# Mutating a minibinder against a Lacihabitans protein

The target was a carboxypeptidase regulatory-like domain-containing protein from Lacihabitans.

Target sequence: MNTKMKAKLLFVILSFFFLNCEKSDVAALGVIQGKVTVGPLCGTVPAGLDPNRDNPCGLSDADLNAIYGDYKVVVSPTISSDKVTAKEKVLDKSGAFVFEIPTGEYRVQVLKKDGSAIVAASEKNILTKTINLSQNQVVEVSLYVEKTIK

Starting binder sequence: QPPGSIKVTNPIMIVEIGDTRGVVYKDPDKPNTYIVNIFFYEDGEQVDGSYTVEIEDPDGTYDKKTLRKIAKKIVKEKIKLYEKKQKKKKQQ

Co-folded model of the target and the binder:
């Protein structure tokens, strides 16, 4: 074998070696989940109901779905990236959300369903949290929207 | 949990069946209870329609092998429901 043929054979072997050692880029994923509570929903808890229970105002499922359905949760990366798309869910009466997304730093926000900010001033509102999501973690975030229906 | 709280839980296992992922962890708020979050994927992207299912272990006796078997059964059941929903959407 001349030197030129030996160099070609070595290059092919090295290329094959690199292909066999190449690891696939599997996206590292975690879970962001939680609950938005919209409340207190009434000024006075009806007589005979426990103010600390779920649905202390005794609202129907339809009423709760309508109230919660005015809002959505948006989970977006804090650093803009073409690699990670924001996730969102319009809420139902449970106020619950769950997403599986790549690792990174995220903003978890409650917005009106049309994407506009909740502008009512209240110190009780907890509308945004920043979290760090590591691989395989389940991060649970609790948020609060103050609303009283008349 | 109080509003504004953040909890971090590490999963016990991930159950994968085809493109469906089940993330299994112990419920930090309920004794002897596990949670399975079930996520569906199409073309590498998560699609809507996730499920969250409780697994109760009232005697605290489930080992990891038993838990995996139960979680796989639950994931398979939700795959069937998901596929049913997709058929109805295509027929509309």
């Amino acid at each position: 074998m001349n030197t030129k043929m030996k160099a070609k054979l070595l290059f092919v072997i090295l290329s094959f070696f690199f292909l066999n050692c190449e690891k696939s880029d599997v996206a590292a994923l975690g879970v962001i989940q939680g609950k938005v509570t919209v409340g207190p929903l009434c000024g006075t808890v009806p007589a005979g109901l426990d103010p600390n229970r779920d649905n202390p105002c005794g609202l129907s499922d339809a009423d709760l779905n309508a109230i919660y359905g005015d809002y959505k949760v948006v989970v977006s990366p804090t650093i803009s990236s073409d690699k990670v798309t924001a996730k969102e869910k319009v809420l139902d009466k449970s106020g619950a959300f769950v997403f599986e997304i790549p690792t990174g730093e995220y903003r978890v926000q409650v917005l009106k369903k049309d994407g506009s900010a909740i502008v009512a001033a209240s110190e009780k509102n907890i509308l945004t949290k920043t979290i760090n999501l590591s691989q395989n973690q389940v991060v649970e975030v609790s948020l609060y929207v103050e609303k009283t229906i008349k | 949990q109080p509003p504004g709280s953040i909890k971090v839980t590490n999963p016990i296992m991930i159950v994968e069946i085809g493109d469906t992922r089940g993330v299994v962890y112990k419920d930090p708020d309920k004794p002897n209870t596990y949670i399975v979050n079930i996520f569906f994927y199409e073309d590498g992207e998560q699609v809507d329609g996730s499920y969250t299912v409780e697994i109760e272990d009232p005697d605290g006796t489930y080992d990891k092998k038993t838990l995996r078997k139960i979680a796989k059964k639950i994931v398979k059941e939700k795959i069937k429901l998901y596929e049913k929903k997709q058929k109805k959407k295509k027929q509309q």

All structures and effects on binding described here were computed, and none was measured in an experiment.

## Step 1: K7R

K7R raised predicted affinity, and this variant became the incumbent, the design on which further mutations were made. Binder Lys7, in the first strand, had formed a backbone-to-backbone hydrogen bond with target Glu140. Arg7 kept that bond, lay against the glutamate and formed a salt bridge with it. The longer reach and broad guanidinium group of arginine probably engaged the carboxylate more readily than lysine could.

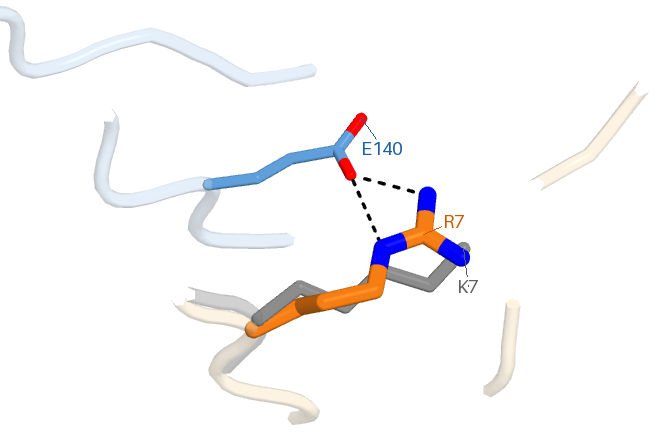
K7R beside target Glu140, with the old side chain in gray, the new one in orange and the target residue in blue. In every panel, a dashed line is a polar contact in that particular model; the text counts only contacts that most of the models share.

## Step 2: P3V

P3V left predicted binding about the same, so the incumbent stayed. Both proline and valine at this binder loop position rested against target Tyr144. Either small nonpolar side chain apparently suited the aromatic ring.

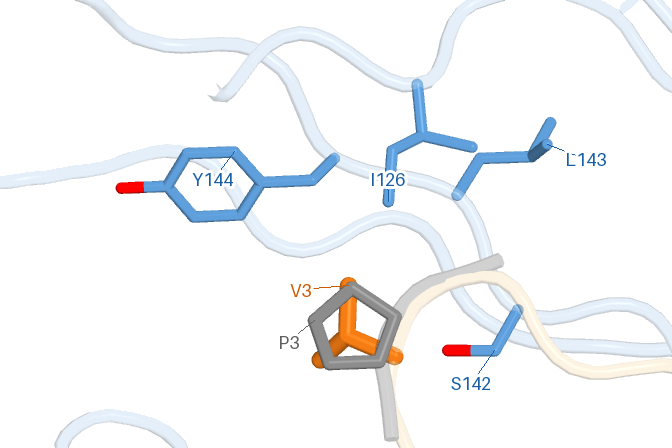
P3V with target Ile126, Ser142, Leu143 and Tyr144.

## Step 3: R21K

R21K was predicted to weaken binding greatly and was discarded. Binder Arg21, in the third strand, had contacted target Leu29 and Glu100 and formed a salt bridge with the latter. Lys21 preserved the interactions with Glu100 but lost Leu29, while binder Gln46 gained a hydrogen bond to the Glu100 backbone. Positive charge alone seemed insufficient here, perhaps because the larger, flat end of arginine also covered the neighboring leucine.

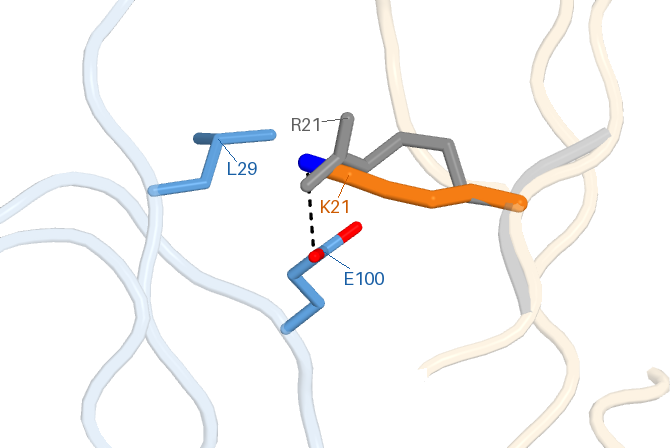
R21K near target Leu29 and Glu100, with the old binder superimposed on the new pose.

## Step 4: F39N

With F39N, the design was far less likely to bind, by the model, and the incumbent stood. Binder Phe39, in the fourth strand, had lain across target Val31, Val98, Phe99 and Glu100. The asparagine variant could not be placed reliably on the target, so its contacts were unknown. A small polar amide was probably a poor substitute for an aromatic ring on this largely hydrophobic patch.

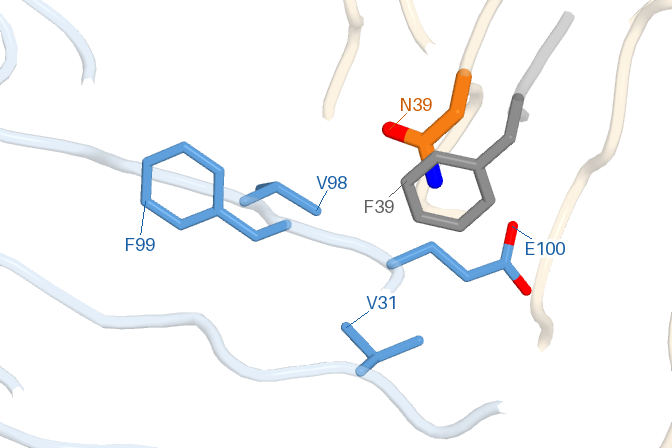
F39N with target Val31, Val98, Phe99 and Glu100.

## Step 5: N37W

Predicted affinity fell steeply with N37W, which was not kept. Binder Asn37, also in the fourth strand, had hydrogen-bonded to target Gln33. Trp37 exchanged that bond for packing against target Val31, Gln33, Val98 and Val138. Meanwhile, binder Tyr25 lost its own hydrogen bond to Gln33 and its contact with Val138. The bulky indole may have crowded out its neighbor and left the glutamine short of polar partners, despite touching more of the target.

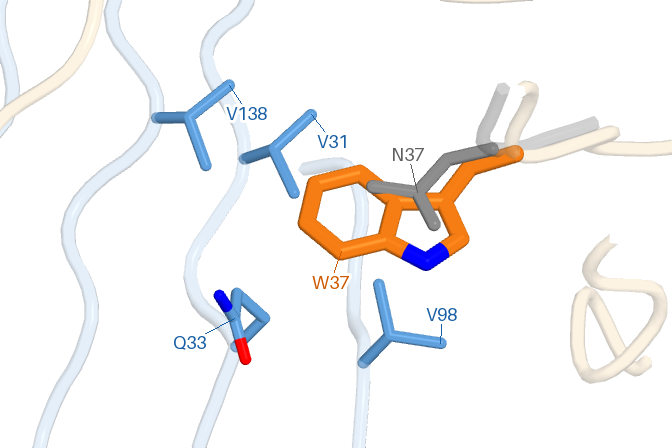
N37W among target Val31, Gln33, Val98 and Val138.

## Step 6: N37K

The N37K variant was predicted to bind more weakly, so Asn37 stayed. Binder Lys37 still hydrogen-bonded to target Gln33, and binder Gln46 gained packing against target Glu100 and a hydrogen bond to its backbone. These contacts did not explain the decline. Taken with the tryptophan result, it suggested that the site preferred a compact, neutral polar side chain.

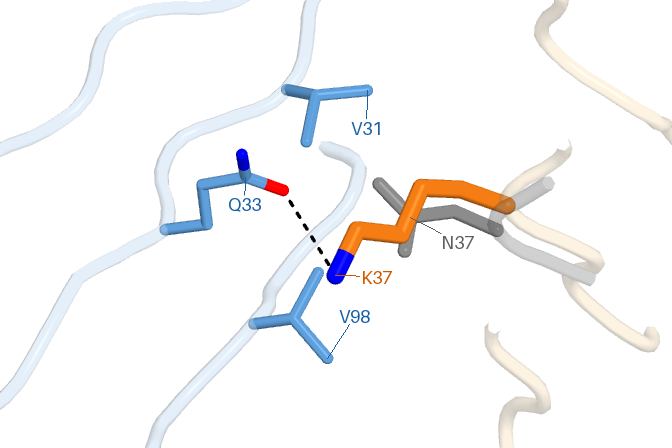
N37K with target Val31, Gln33 and Val98.

## Step 7: I6L and V23F

Together, I6L and V23F lowered predicted affinity sharply, and neither was retained. In the binder's first strand, Ile6 had touched target Lys129 and Ile131, whereas Leu6 reached only Ile131. In the third strand, Val23 had met target Val31, and Phe23 extended to Glu100 and Asn136 as well.

Binder Tyr41 and Gln46 also gained interactions with Glu100, and binder Asp29 no longer sat near the like charge of target Glu140. Those apparent gains did not account for the outcome. Altered branching at position 6 or excess bulk at position 23 might have been responsible, but neither mutation was tried alone.

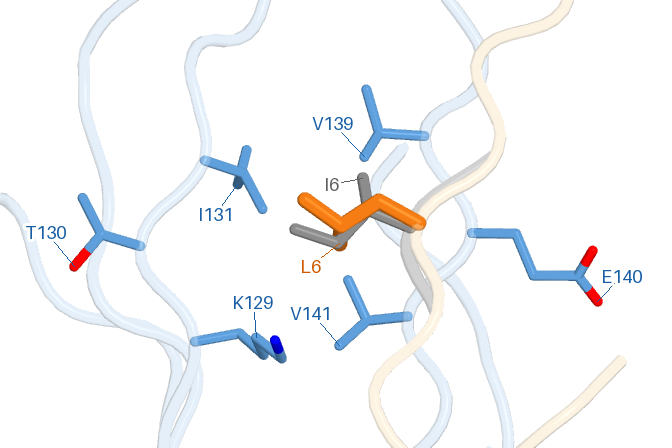
I6L with target Lys129, Ile131, Val139, Val141 and their neighbors.

## Step 8: Y41K

Y41K made binding less likely, by the model, and was dropped. Binder Tyr41, in the fourth strand, had hydrogen-bonded to target Glu100, while Lys41 found no lasting partner on the target. The rigid ring probably held its hydroxyl in place in a way that a flexible lysine could not match, even with a complementary charge.

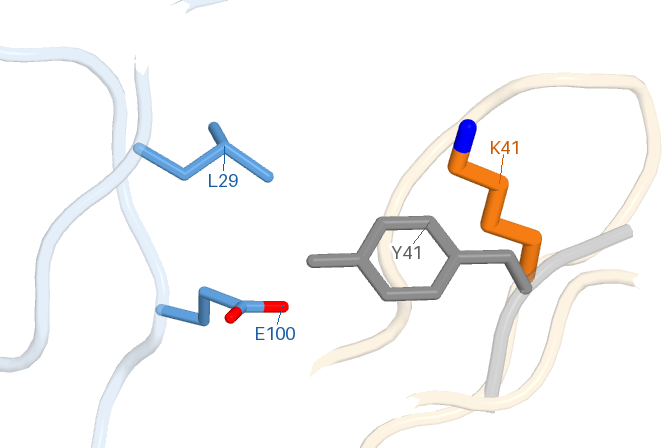
Y41K near target Leu29 and Glu100.

## Step 9: I14V and F39V

The pair I14V and F39V was predicted to weaken binding severely, leaving the incumbent in place. Binder Ile14, in the second strand, had contacted target Asn136, and binder Phe39 had covered the patch around target Val31 and Val98. No dependable binding arrangement emerged for the double mutant. Its two effects could not be separated, but the resemblance to F39N was consistent with a need for a large ring at position 39.

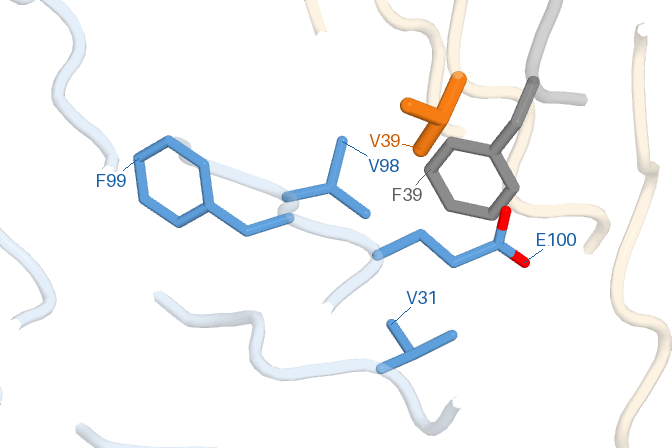
F39V with target Val31, Val98, Phe99 and Glu100.

## Step 10: R21A

R21A caused a large fall in predicted affinity and was rejected. Binder Ala21 lost both the contact with target Leu29 and the salt bridge to target Glu100. Binder Gln46 again gained a hydrogen bond to the Glu100 backbone, without rescuing the design. Since lysine and alanine both fared badly, the value of arginine probably lay in its shape and reach as well as its charge.

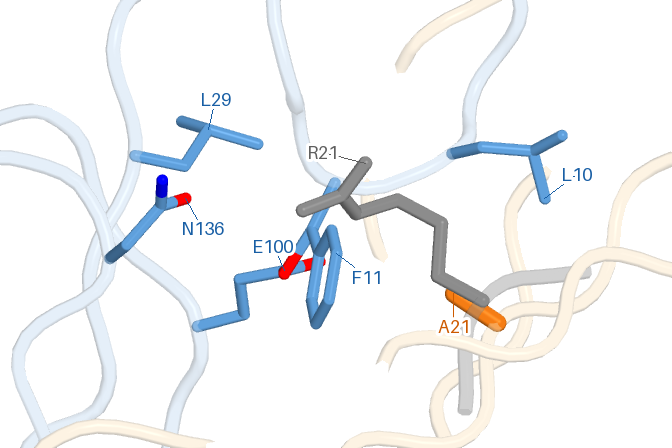
R21A with target residues including Leu29, Glu100 and Asn136.

## Step 11: I14L and S50M

The design carrying I14L and S50M was predicted to bind more weakly and was set aside. Binder Leu14 lost the contact that isoleucine had made with target Asn136. In a binder loop, Ser50 had only grazed target Val98, and Met50 settled against it more fully. Binder Phe39, however, lost contact with target Phe99. The losses may have outweighed the new packing, although neither mutation could be blamed individually.

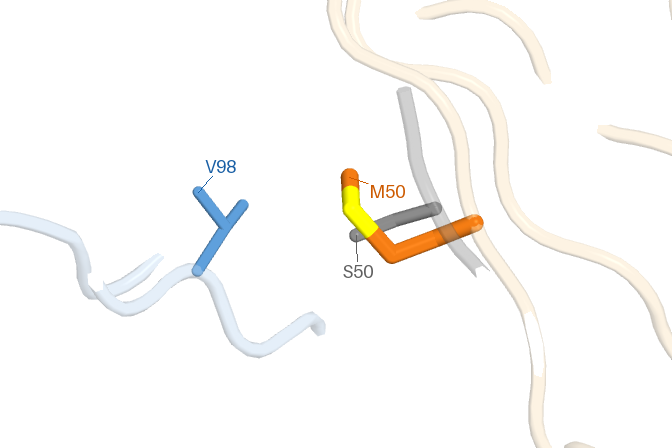
S50M beside target Val98.

## Step 12: V53I

Predicted affinity was essentially unchanged by V53I, and the incumbent was kept. Neither valine nor isoleucine at this position in the binder's fifth strand made persistent contact with the target, so the extra carbon presumably had little to offer the interface.

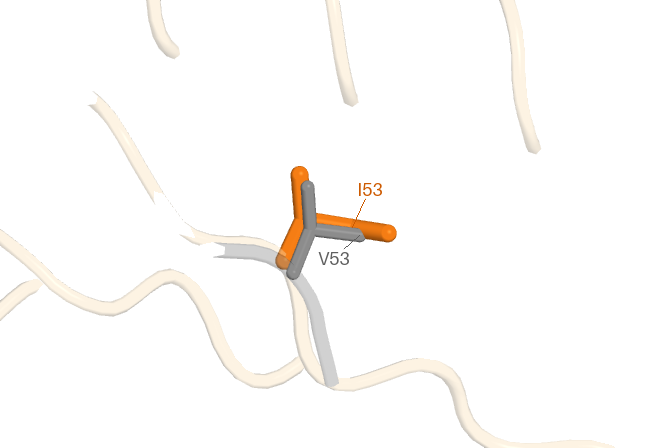
V53I, with no target residue near enough to be shown.

## Step 13: P3W and G4D

Combining P3W with G4D lowered predicted affinity, and both were discarded. Binder Trp3 lay against target Tyr144, as proline had. Binder Gly4, in the first strand, had used its backbone to hydrogen-bond with target Lys129 and with the backbone of target Ser142. Asp4 lost these bonds and merely brushed Ser142, while binder Asn37 gained contact with target Val98. Adding a side chain at position 4 may have disturbed the strand pairing, though a cost from the tryptophan could not be excluded.

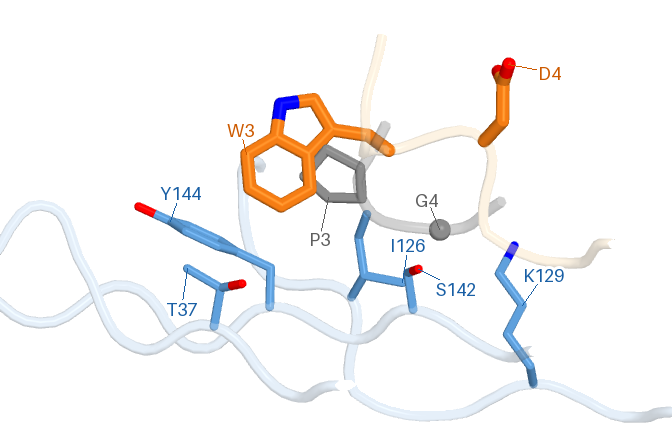
P3W and G4D with target Thr37, Ile126, Lys129, Ser142 and Tyr144.

## Step 14: N10I and Y25L

N10I and Y25L together were predicted to strengthen binding, and both joined K7R in the incumbent. In a binder loop, Asn10 had scarcely reached target Gln137, whereas Ile10 rested against it. In the third strand, Leu25 gave up the tyrosine's hydrogen bond to target Gln33 but stayed in contact with target Val138.

Elsewhere, binder Pro11 gained contact with Val138 and binder Asn37 with target Val98, while binder Ile6 lost target Lys129. Better nonpolar packing around Gln137 and Val138 plausibly repaid the lost hydrogen bond, but the credit belonged to the pair.

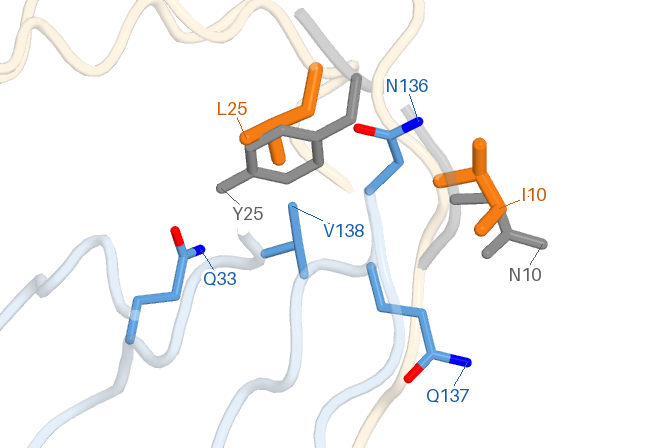
N10I and Y25L with target Gln33, Asn136, Gln137 and Val138.

## Step 15: Q1R

With Q1R, the design was about as likely to bind as the incumbent, by the model, and the mutation was not adopted. Binder Gln1 had touched target Glu140 and Ser142 and hydrogen-bonded to the serine. Arg1 replaced these interactions with a salt bridge to Glu140, apparently an even trade at the end of the chain.

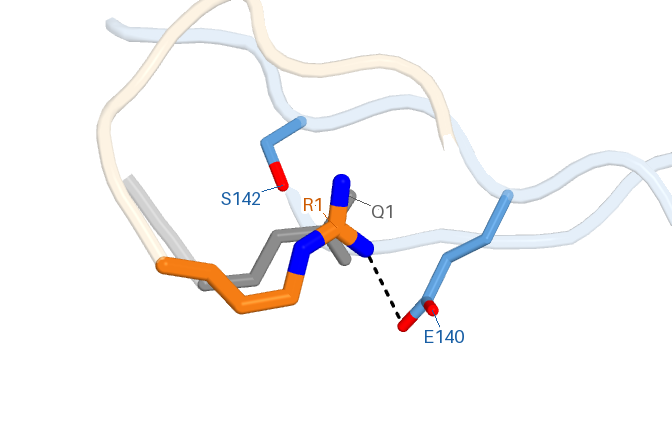
Q1R near target Glu140 and Ser142.

## Step 16: T9M

The T9M variant was predicted to bind more tightly and became the incumbent. Binder Thr9, in the first strand, had formed a backbone-to-backbone hydrogen bond with target Val138. Met9 preserved it and added side-chain packing against target Val138 and Glu140. The long, flexible methionine probably reached nonpolar surface that threonine had left uncovered.

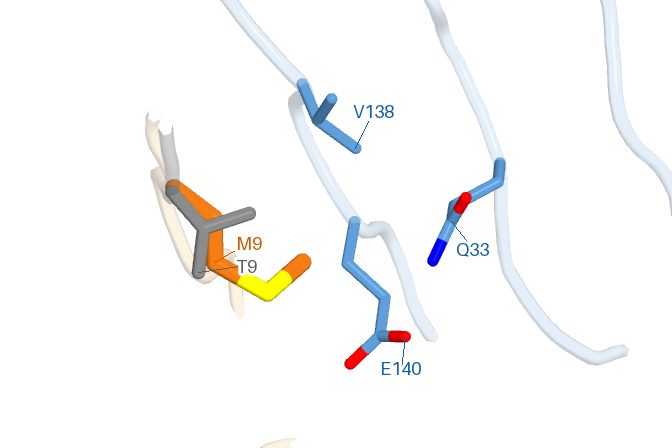
T9M with target Gln33, Val138 and Glu140.

## The resulting design

The best design carried K7R, T9M, N10I and Y25L. It was predicted to bind far more tightly than the starting binder, and its interface was modeled with confidence.

Final binder sequence: QPPGSIRVMIPIMIVEIGDTRGVVLKDPDKPNTYIVNIFFYEDGEQVDGSYTVEIEDPDGTYDKKTLRKIAKKIVKEKIKLYEKKQKKKKQQ

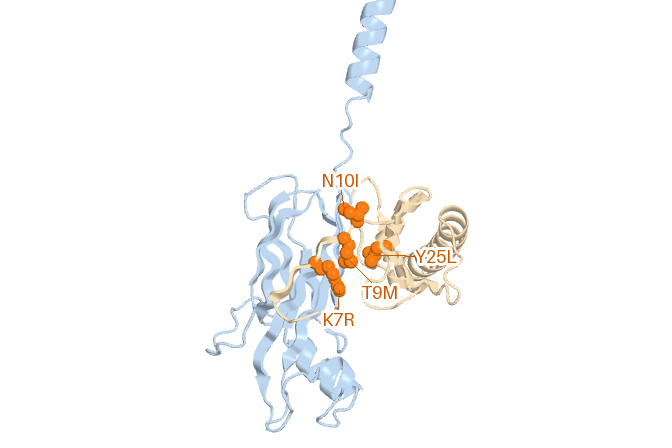
The final complex, with the target in pale blue, the binder in pale orange and the side chains changed from the start as orange spheres.

## What the target wanted from a binder

The predictions favored a binder strand paired with target Val138, Glu140 and Ser142 through backbone hydrogen bonds from positions 4, 5, 7 and 9. Side chains helped when they added to that pairing, as with arginine at 7 for a salt bridge and methionine at 9 for packing. Nonpolar Ile10 and Leu25 were favored as a pair, against target Gln137 and Val138.

Across the binder's sheet, the predictions favored an aromatic Phe39 over target Val31, Val98 and Phe99, and Arg21 spanning target Leu29 and Glu100. They also preferred well-placed neutral hydrogen-bonding groups, with binder Tyr41 meeting Glu100 and a compact Asn37 meeting target Gln33.

By the model, the changes to avoid were shrinking Phe39, replacing Arg21 even with lysine, putting tryptophan or lysine at 37, and putting lysine at 41. Binder Gly4, Ile6, Ile14 and Val23 also seemed best preserved, although that evidence came only from paired mutations. Extra contacts alone did not ensure higher predicted affinity, which rose only in designs that kept the strand pairing and these anchoring side chains intact.